A serine near the end of a helix stands out at this site, where methionine, asparagine and phenylalanine side chains of the starting binder converge on it. The target is a Halobacterial output domain-containing protein from Halobacteriales, and the binder is a helical miniprotein of 63 residues. All structures and binding effects described here are computed, and confirming them would take experiments.

Target sequence: MTGPATLARERVLETHSQTVETVLRCADAVAETWADDWTTDPAAVAAPLRAGLESAGVWTCLPDVLADAVCATGESLSAPPVADPPYVTATSRGPMLRATLSDGRLVVLLRAFEVERTRGTRPRYRRGPTTPADAVRATFK

Starting binder sequence: SREKVEFFLEMAENFAKKPKIPGLKFLLKLGQKALKKEKDEKIRKILIKLIEETEKAIKELSQ

Backbone model:
């Protein structure tokens, strides 16, 4: 039997791949503002990503992505989610969509950046996945 | 490149509807980086105009 995380991921890829593609284009644009192909400044990651998503017109689409992902698990939300915590957050790894359901918590991360950690240094943020299939990560606990 | 300029233009058009300082500063930095690399004179003129309009919008909203 296919688990809820797999069902959610598949729904996002099936019905929202253009939204994910635009998220990835925004991530590309954010990375292009860095001096190198990486940054150690977290203020150059999540906040500019949100600004880019808003300017591209997709930030307001993210609650619908979450609602569809929840629907794909066979669950329903008591009210429509909104583009704010706890439902939608811009993180240094990408937009994170979260829902608390009757039997667990669904998290969908649209992976945009990766974090490199090396002993004794600040983490480095780099551009992450370049395709929707690699970017969409769902977990259910 | 041409795809990056087109995406910048798309974002600038969306921002004209509901401008915000953090988004405008993001667009400004992206446009300045694109201008440094762009060699096509017609595209350079478009980028210069959009950068100037973005700077003006930032100034107006900062009042």
């Amino acid at each position: 039997m296919t688990g809820p995380a797999t069902l959610a991921r598949e729904r996002v890829l099936e019905t929202h791949s253009q939204t994910v593609e635009t998220v990835l284009r925004c991530a590309d644009a954010v990375a292009e503002t860095w001096a190198d192909d990486w940054t150690t400044d977290p203020a150059a990651v999540a906040a500019p990503l949100r600004a880019g998503l808003e300017s591209a017109g997709v930030w307001t689409c993210l609650p619908d992505v979450l609602a569809d992902a929840v629907c794909a698990t066979g669950e329903s939300l008591s009210a429509p989610p909104v583009a704010d915590p706890p439902y939608v957050t811009a993180t240094s790894r990408g937009p994170m969509l979260r829902a608390t359901l009757s039997d667990g918590r669904l998290v969908v991360l649209l992976r945009a950046f990766e974090v490199e950690r090396t002993r004794g240094t600040r983490p480095r943020y780099r551009r992450g996945p370049t395709t929707p299939a690699d970017a969409v990560r769902a977990t259910f606990k | 490149s041409r795809e990056k300029v087109e995406f910048f233009l798309e974002m600038a058009e969306n921002f004209a509807k509901k401008p915000k300082i953090p988004g405008l500063k993001f667009l400004l930095k992206l446009g300045q980086k694109a201008l440094k690399k762009e060699k096509d004179e017609k595209i350079r003129k478009i980028l210069i105009k959009l950068i100037e309009e973005t700077e003006k919008a930032i100034k107006e909203l900062s009042q």

On helix 1 of the starting binder, M11, N14 and F15 gather around target S55, while F7 rests against target R25, C26 and A56. On helix 2, binder F26 lies across target A29, V30, T33 and G52, with binder K29, L30 and K33 alongside. Binder K4, E10 and K20 form salt bridges with target E32, R25 and E54, respectively. Each round makes one substitution in the incumbent, the best design so far, and is judged against it.

## Round 1: position 7

With F to V at position 7, predicted affinity falls. The phenylalanine on helix 1 covers target R25, C26 and A56, whereas the valine variant cannot be placed reliably on the target. Valine is probably too short to fill the space of the ring. The starting design remains the incumbent.

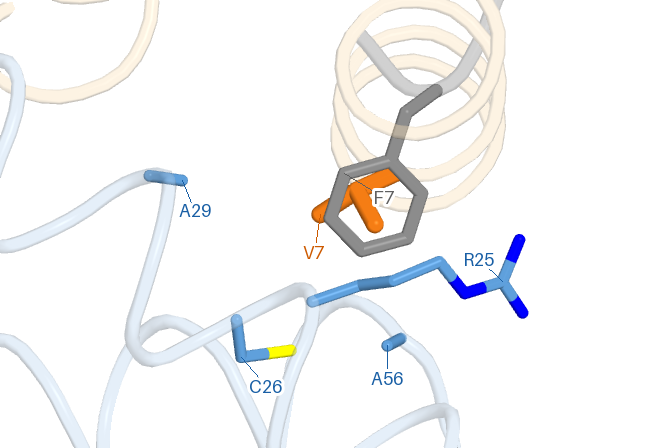
F to V at binder position 7, with the old side chain in gray, the new one in orange and target R25, C26, A29 and A56 in blue. Here and below, any dashes link polar atoms that lie close in one sampled model; only those that persist from model to model count as bonds in the text.

## Round 2: position 15

With F to D at position 15, predicted affinity rises sharply. The phenylalanine on helix 1 only leans on target S55, while aspartate keeps that contact and adds a hydrogen bond. A polar partner appears to suit the serine better, outweighing the loss of a hydrogen bond from binder K33 to the backbone of target W34. D15 is carried forward.

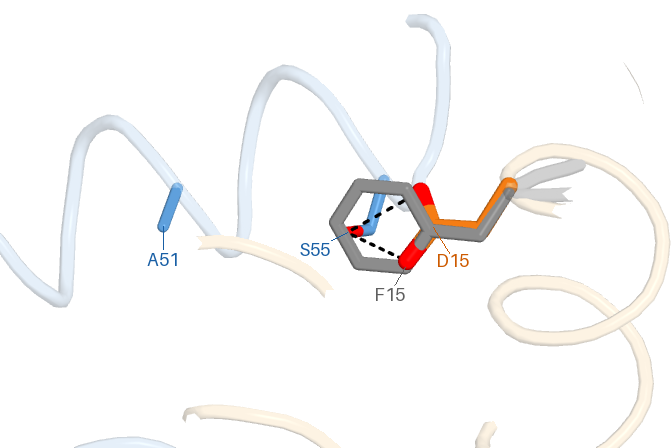
F to D at binder position 15, beside target A51 and S55.

## Round 3: position 11

M to N at position 11 is predicted to be very harmful. Methionine reaches from helix 1 to target S55 and A56, and with asparagine no dependable binding arrangement emerges. The shorter, polar side chain likely cannot replace this nonpolar packing, and M11 stays.

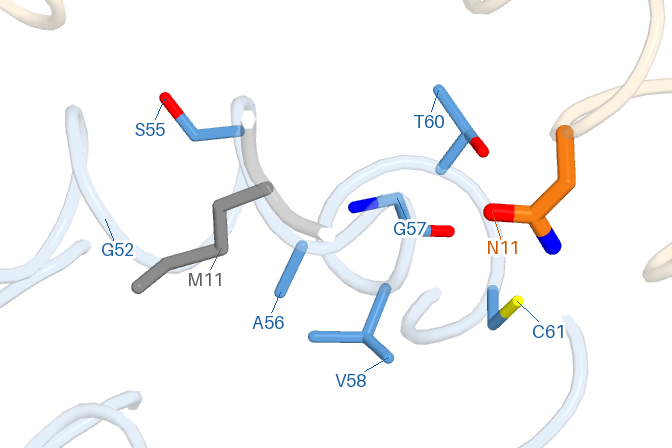
M to N at binder position 11, overlaid on the incumbent's pose near target G52, S55, A56 and G57.

## Round 4: position 30

L to M at position 30 is expected to reduce affinity greatly. In the incumbent, this helix 2 leucine touches target A29 and T33, but methionine retains only A29. Both residues are hydrophobic, which suggests that the branched shape of leucine matters here. L30 is kept.

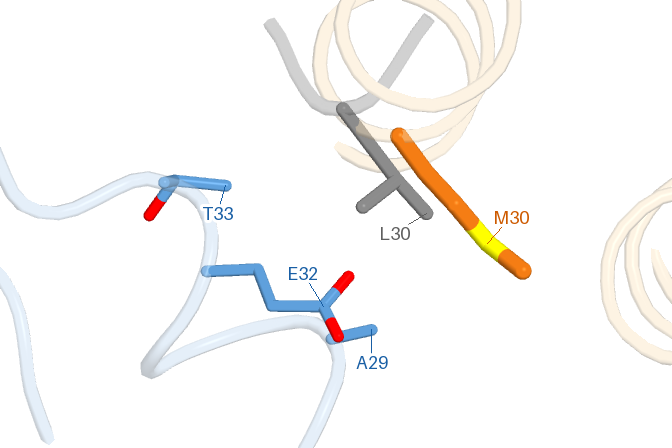
L to M at binder position 30, with target A29, E32 and T33.

## Round 5: position 7

The variant with F to D at position 7 is expected to be a far weaker binder. The incumbent's ring sits against target T22, R25, C26 and A56, while the position of the aspartate variant is uncertain. Aspartate could in principle pair with the arginine, but it probably gives up too much nonpolar surface. The substitution is set aside.

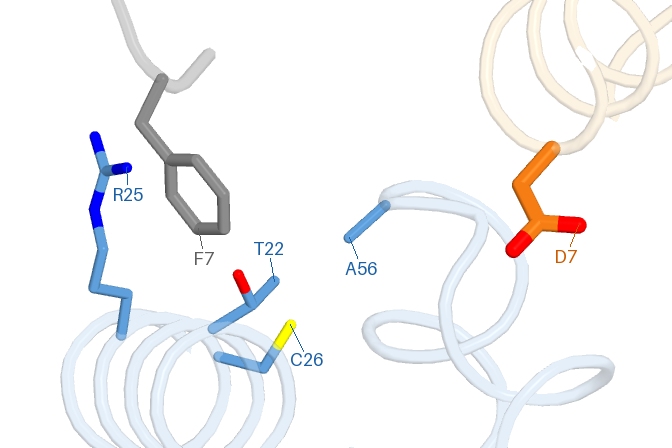
F to D at binder position 7, overlaid on the incumbent's pose beside target T22, R25, C26 and A56.

## Round 6: position 19

After P to N at position 19, predicted affinity decreases steeply. This loop proline has no lasting contact with the target, yet the variant yields no trustworthy complex. Contacts do not explain the result, though proline may stiffen the connection between helices 1 and 2. The incumbent keeps P19.

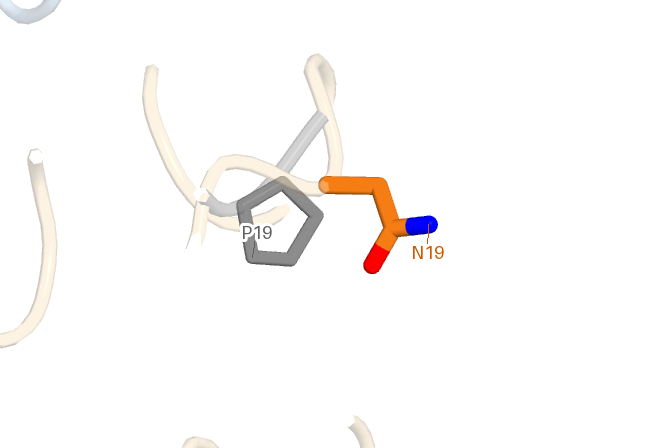
P to N at binder position 19, with no target residue close enough to be drawn.

## Round 7: position 11

M to E at position 11 is expected to reduce affinity severely. Where methionine nestles against target S55 and A56, the glutamate variant has no well-defined placement. Glutamate is nearer to methionine in length than asparagine is, so the two results together point to a need for nonpolar character. M11 is retained.

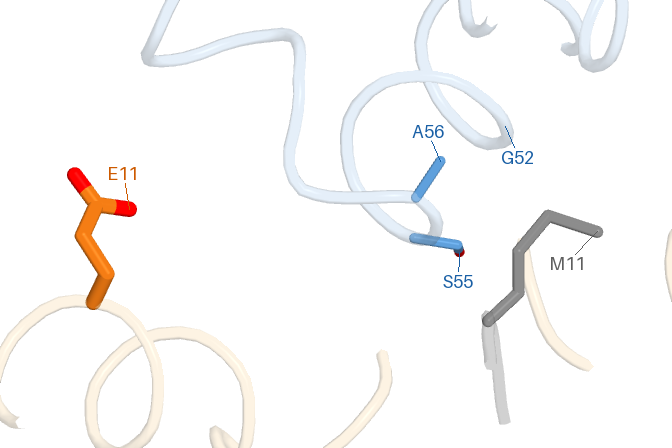
M to E at binder position 11, overlaid on the incumbent's pose near target G52, S55 and A56.

## Round 8: position 7

F to L at position 7 is predicted to be strongly harmful. Phenylalanine spans target T22, R25, C26 and A56, and the leucine variant does not settle convincingly on the site. Since valine, aspartate and leucine all rank below phenylalanine, this patch seems to need a broad, flat ring and not just a hydrophobic group. F7 stays.

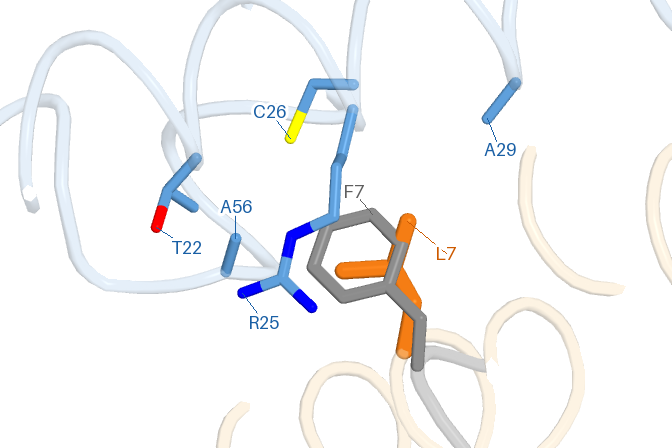
F to L at binder position 7, with target T22, R25, C26, A29 and A56.

## Round 9: position 33

With K to L at position 33, predicted affinity decreases. Either side chain reaches from helix 2 to target T33, but in the variant binder L30 loses its own contact with that threonine. A branched residue one turn away may disturb how L30 sits. The incumbent is unchanged.

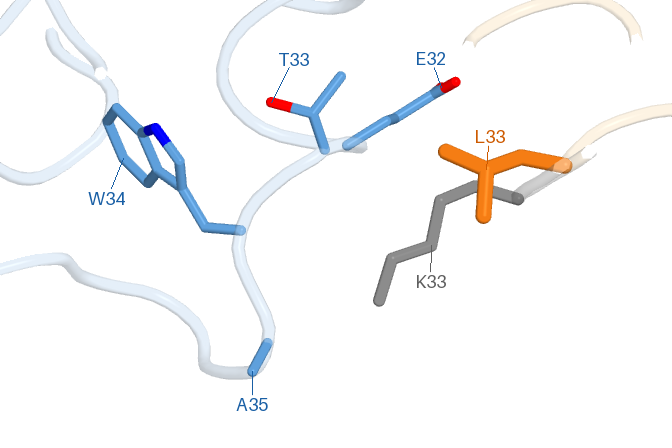
K to L at binder position 33, near target E32, T33, W34 and A35.

## Round 10: position 23

The variant with G to N at position 23 is expected to be a much stronger binder. Glycine, early in helix 2, only grazes target A51 and S55. Asparagine rests against target A51 and forms a hydrogen bond with target E54, whose carboxylate is a natural partner for an amide.

Elsewhere, binder F26 gains contact with target A51, and binder K20 recovers the salt bridge to target E54 seen in the starting design. The new side chain plausibly fills a gap and steadies this end of the interface. N23 joins D15 in the incumbent.

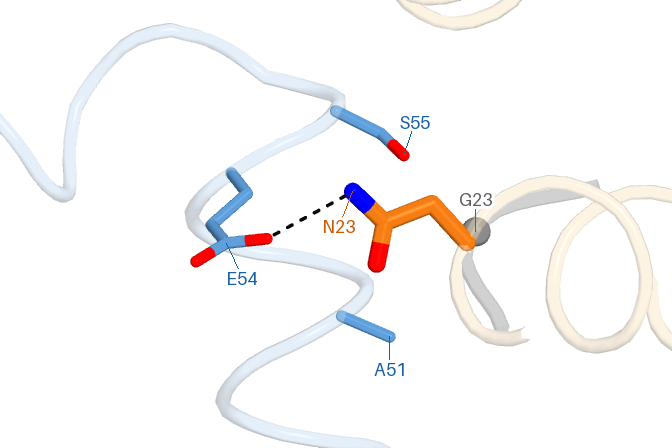
G to N at binder position 23, beside target A51, E54 and S55.

## Round 11: position 55

E to K at position 55 of the binder is predicted to be harmless, with no clear gain. Neither residue engages the target consistently from this spot on helix 3, which probably explains why reversing the charge matters so little. The substitution is not carried forward.

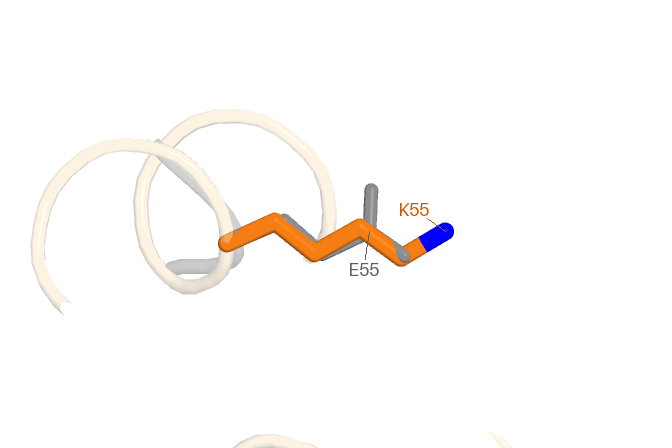
E to K at binder position 55, with no target residue near enough to show.

## Round 12: position 23

After N to W at position 23, predicted affinity falls sharply. Asparagine contacts target A51 and hydrogen bonds to target E54, while the tryptophan variant lacks a reliable bound model. Taken with glycine, this suggests room for a modest polar side chain but not for a bulky indole. N23 is kept.

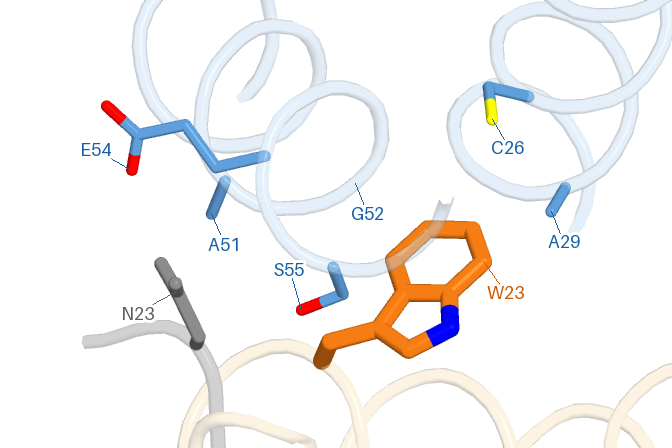
N to W at binder position 23, with nearby target residues including A51, G52, E54 and S55.

## Round 13: position 50

L to Q at position 50 is expected to enhance affinity. Neither leucine nor glutamine maintains a contact with the target from helix 3, so the interface offers no direct explanation. An indirect effect on the binder's fold is possible. Q50 is carried forward with D15 and N23.

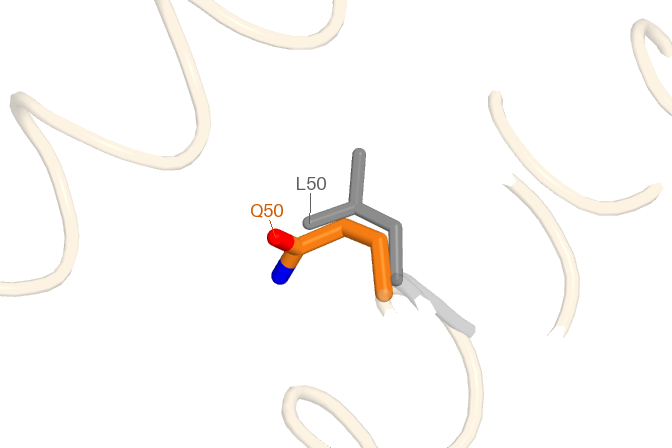
L to Q at binder position 50, with no target residue within drawing range.

## Round 14: position 3

With E to Y at position 3, predicted affinity stays about level. Both side chains merely brush target R25 from the start of helix 1. The position seems too peripheral for either a charge or a ring to make use of the arginine, and E3 remains.

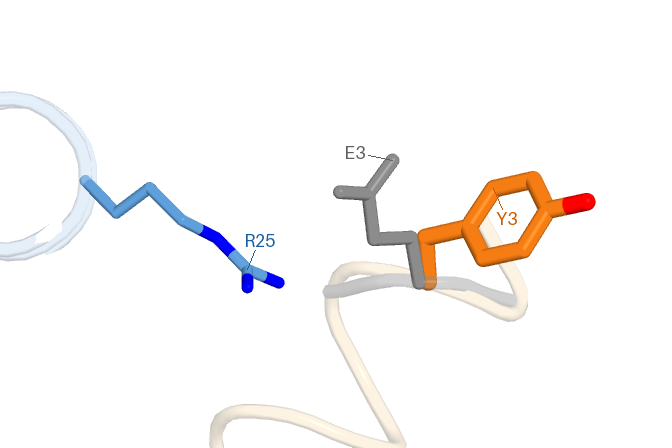
E to Y at binder position 3, near target R25.

## Round 15: position 22

P to K at position 22 is expected to reduce affinity greatly. The proline at the start of helix 2 makes only glancing contact with target A51, but the lysine variant cannot be positioned with any certainty. So light a contact hardly accounts for the effect, and a loss of backbone restraint may contribute. P22 stays.

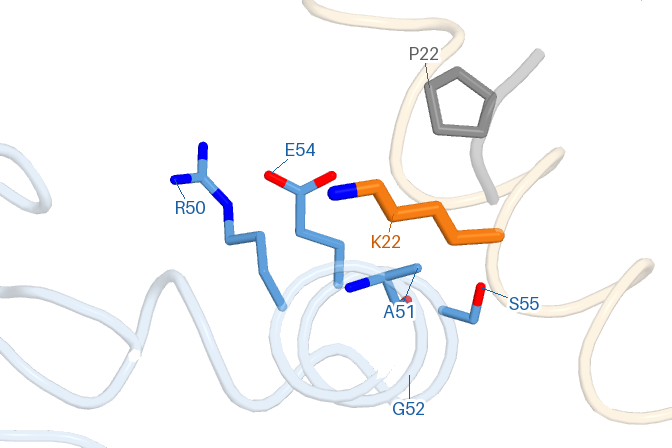
P to K at binder position 22, overlaid on the incumbent's pose near target R50, A51, G52, E54 and S55.

## Round 16: position 22

P to A at position 22 is predicted to be very harmful. Proline skims target A51, while alanine holds no persistent contact. A small neutral residue and a long charged one both fare poorly, so the likely cause is the removal of proline, which may shape the entry into helix 2. The incumbent stands.

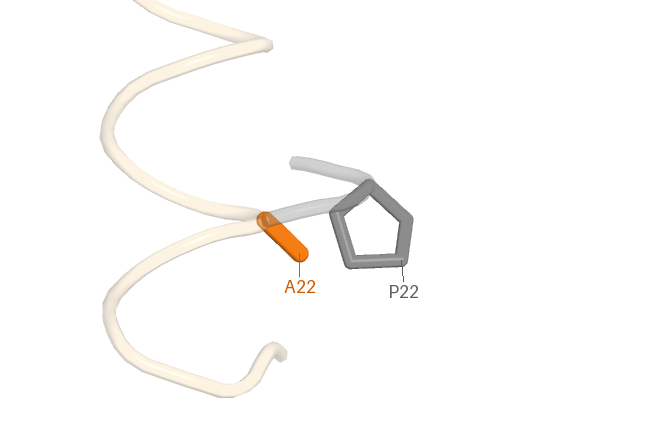
P to A at binder position 22, with the earlier binder overlaid on the new pose and no target residue close enough to be drawn.

## The resulting design

The best design combines F to D at position 15, G to N at position 23 and L to Q at position 50. It is expected to be a far stronger binder than the starting design, and its interface is modelled with confidence.

Final binder sequence: SREKVEFFLEMAENDAKKPKIPNLKFLLKLGQKALKKEKDEKIRKILIKQIEETEKAIKELSQ

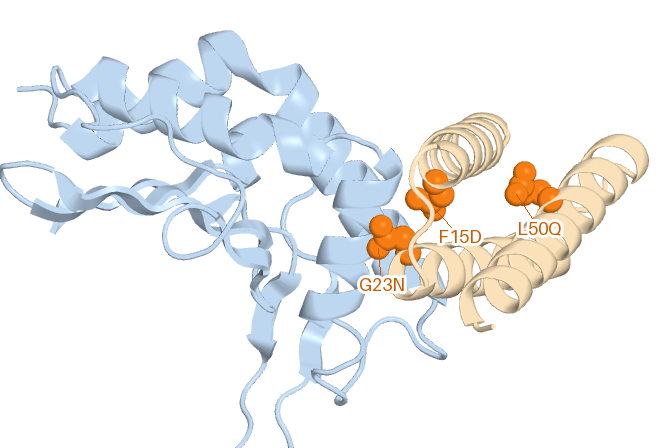
The whole final complex, with the target in pale blue, the binder in pale orange and the side chains that differ from the start as orange spheres.

## What the predictions favor

The predictions favor closely fitted nonpolar side chains on binder helices 1 and 2. Position 7 calls for a phenylalanine ring over target T22, R25, C26 and A56, position 11 for methionine against target S55 and A56, and position 30 for leucine against target A29 and T33. Binder F26, which is not varied, covers target A29, V30, P48, A51 and G52.

Beside this packing, compact polar residues are preferred: aspartate at position 15 to hydrogen bond with target S55, and asparagine at position 23 to do so with target E54. Binder N14 bonds to the backbone of target S55, and binder K4 and K20 pair with target E32 and E54, although their contributions are untested. Away from the interface, glutamine is favored over leucine at position 50, for reasons that remain unclear.

In the binder, the predictions argue against smaller residues at position 7, polar or charged ones at 11, a bulky ring at 23, methionine at 30 and leucine at 33. They also disfavor replacing P19 or P22, even though these prolines have little or no contact with the target.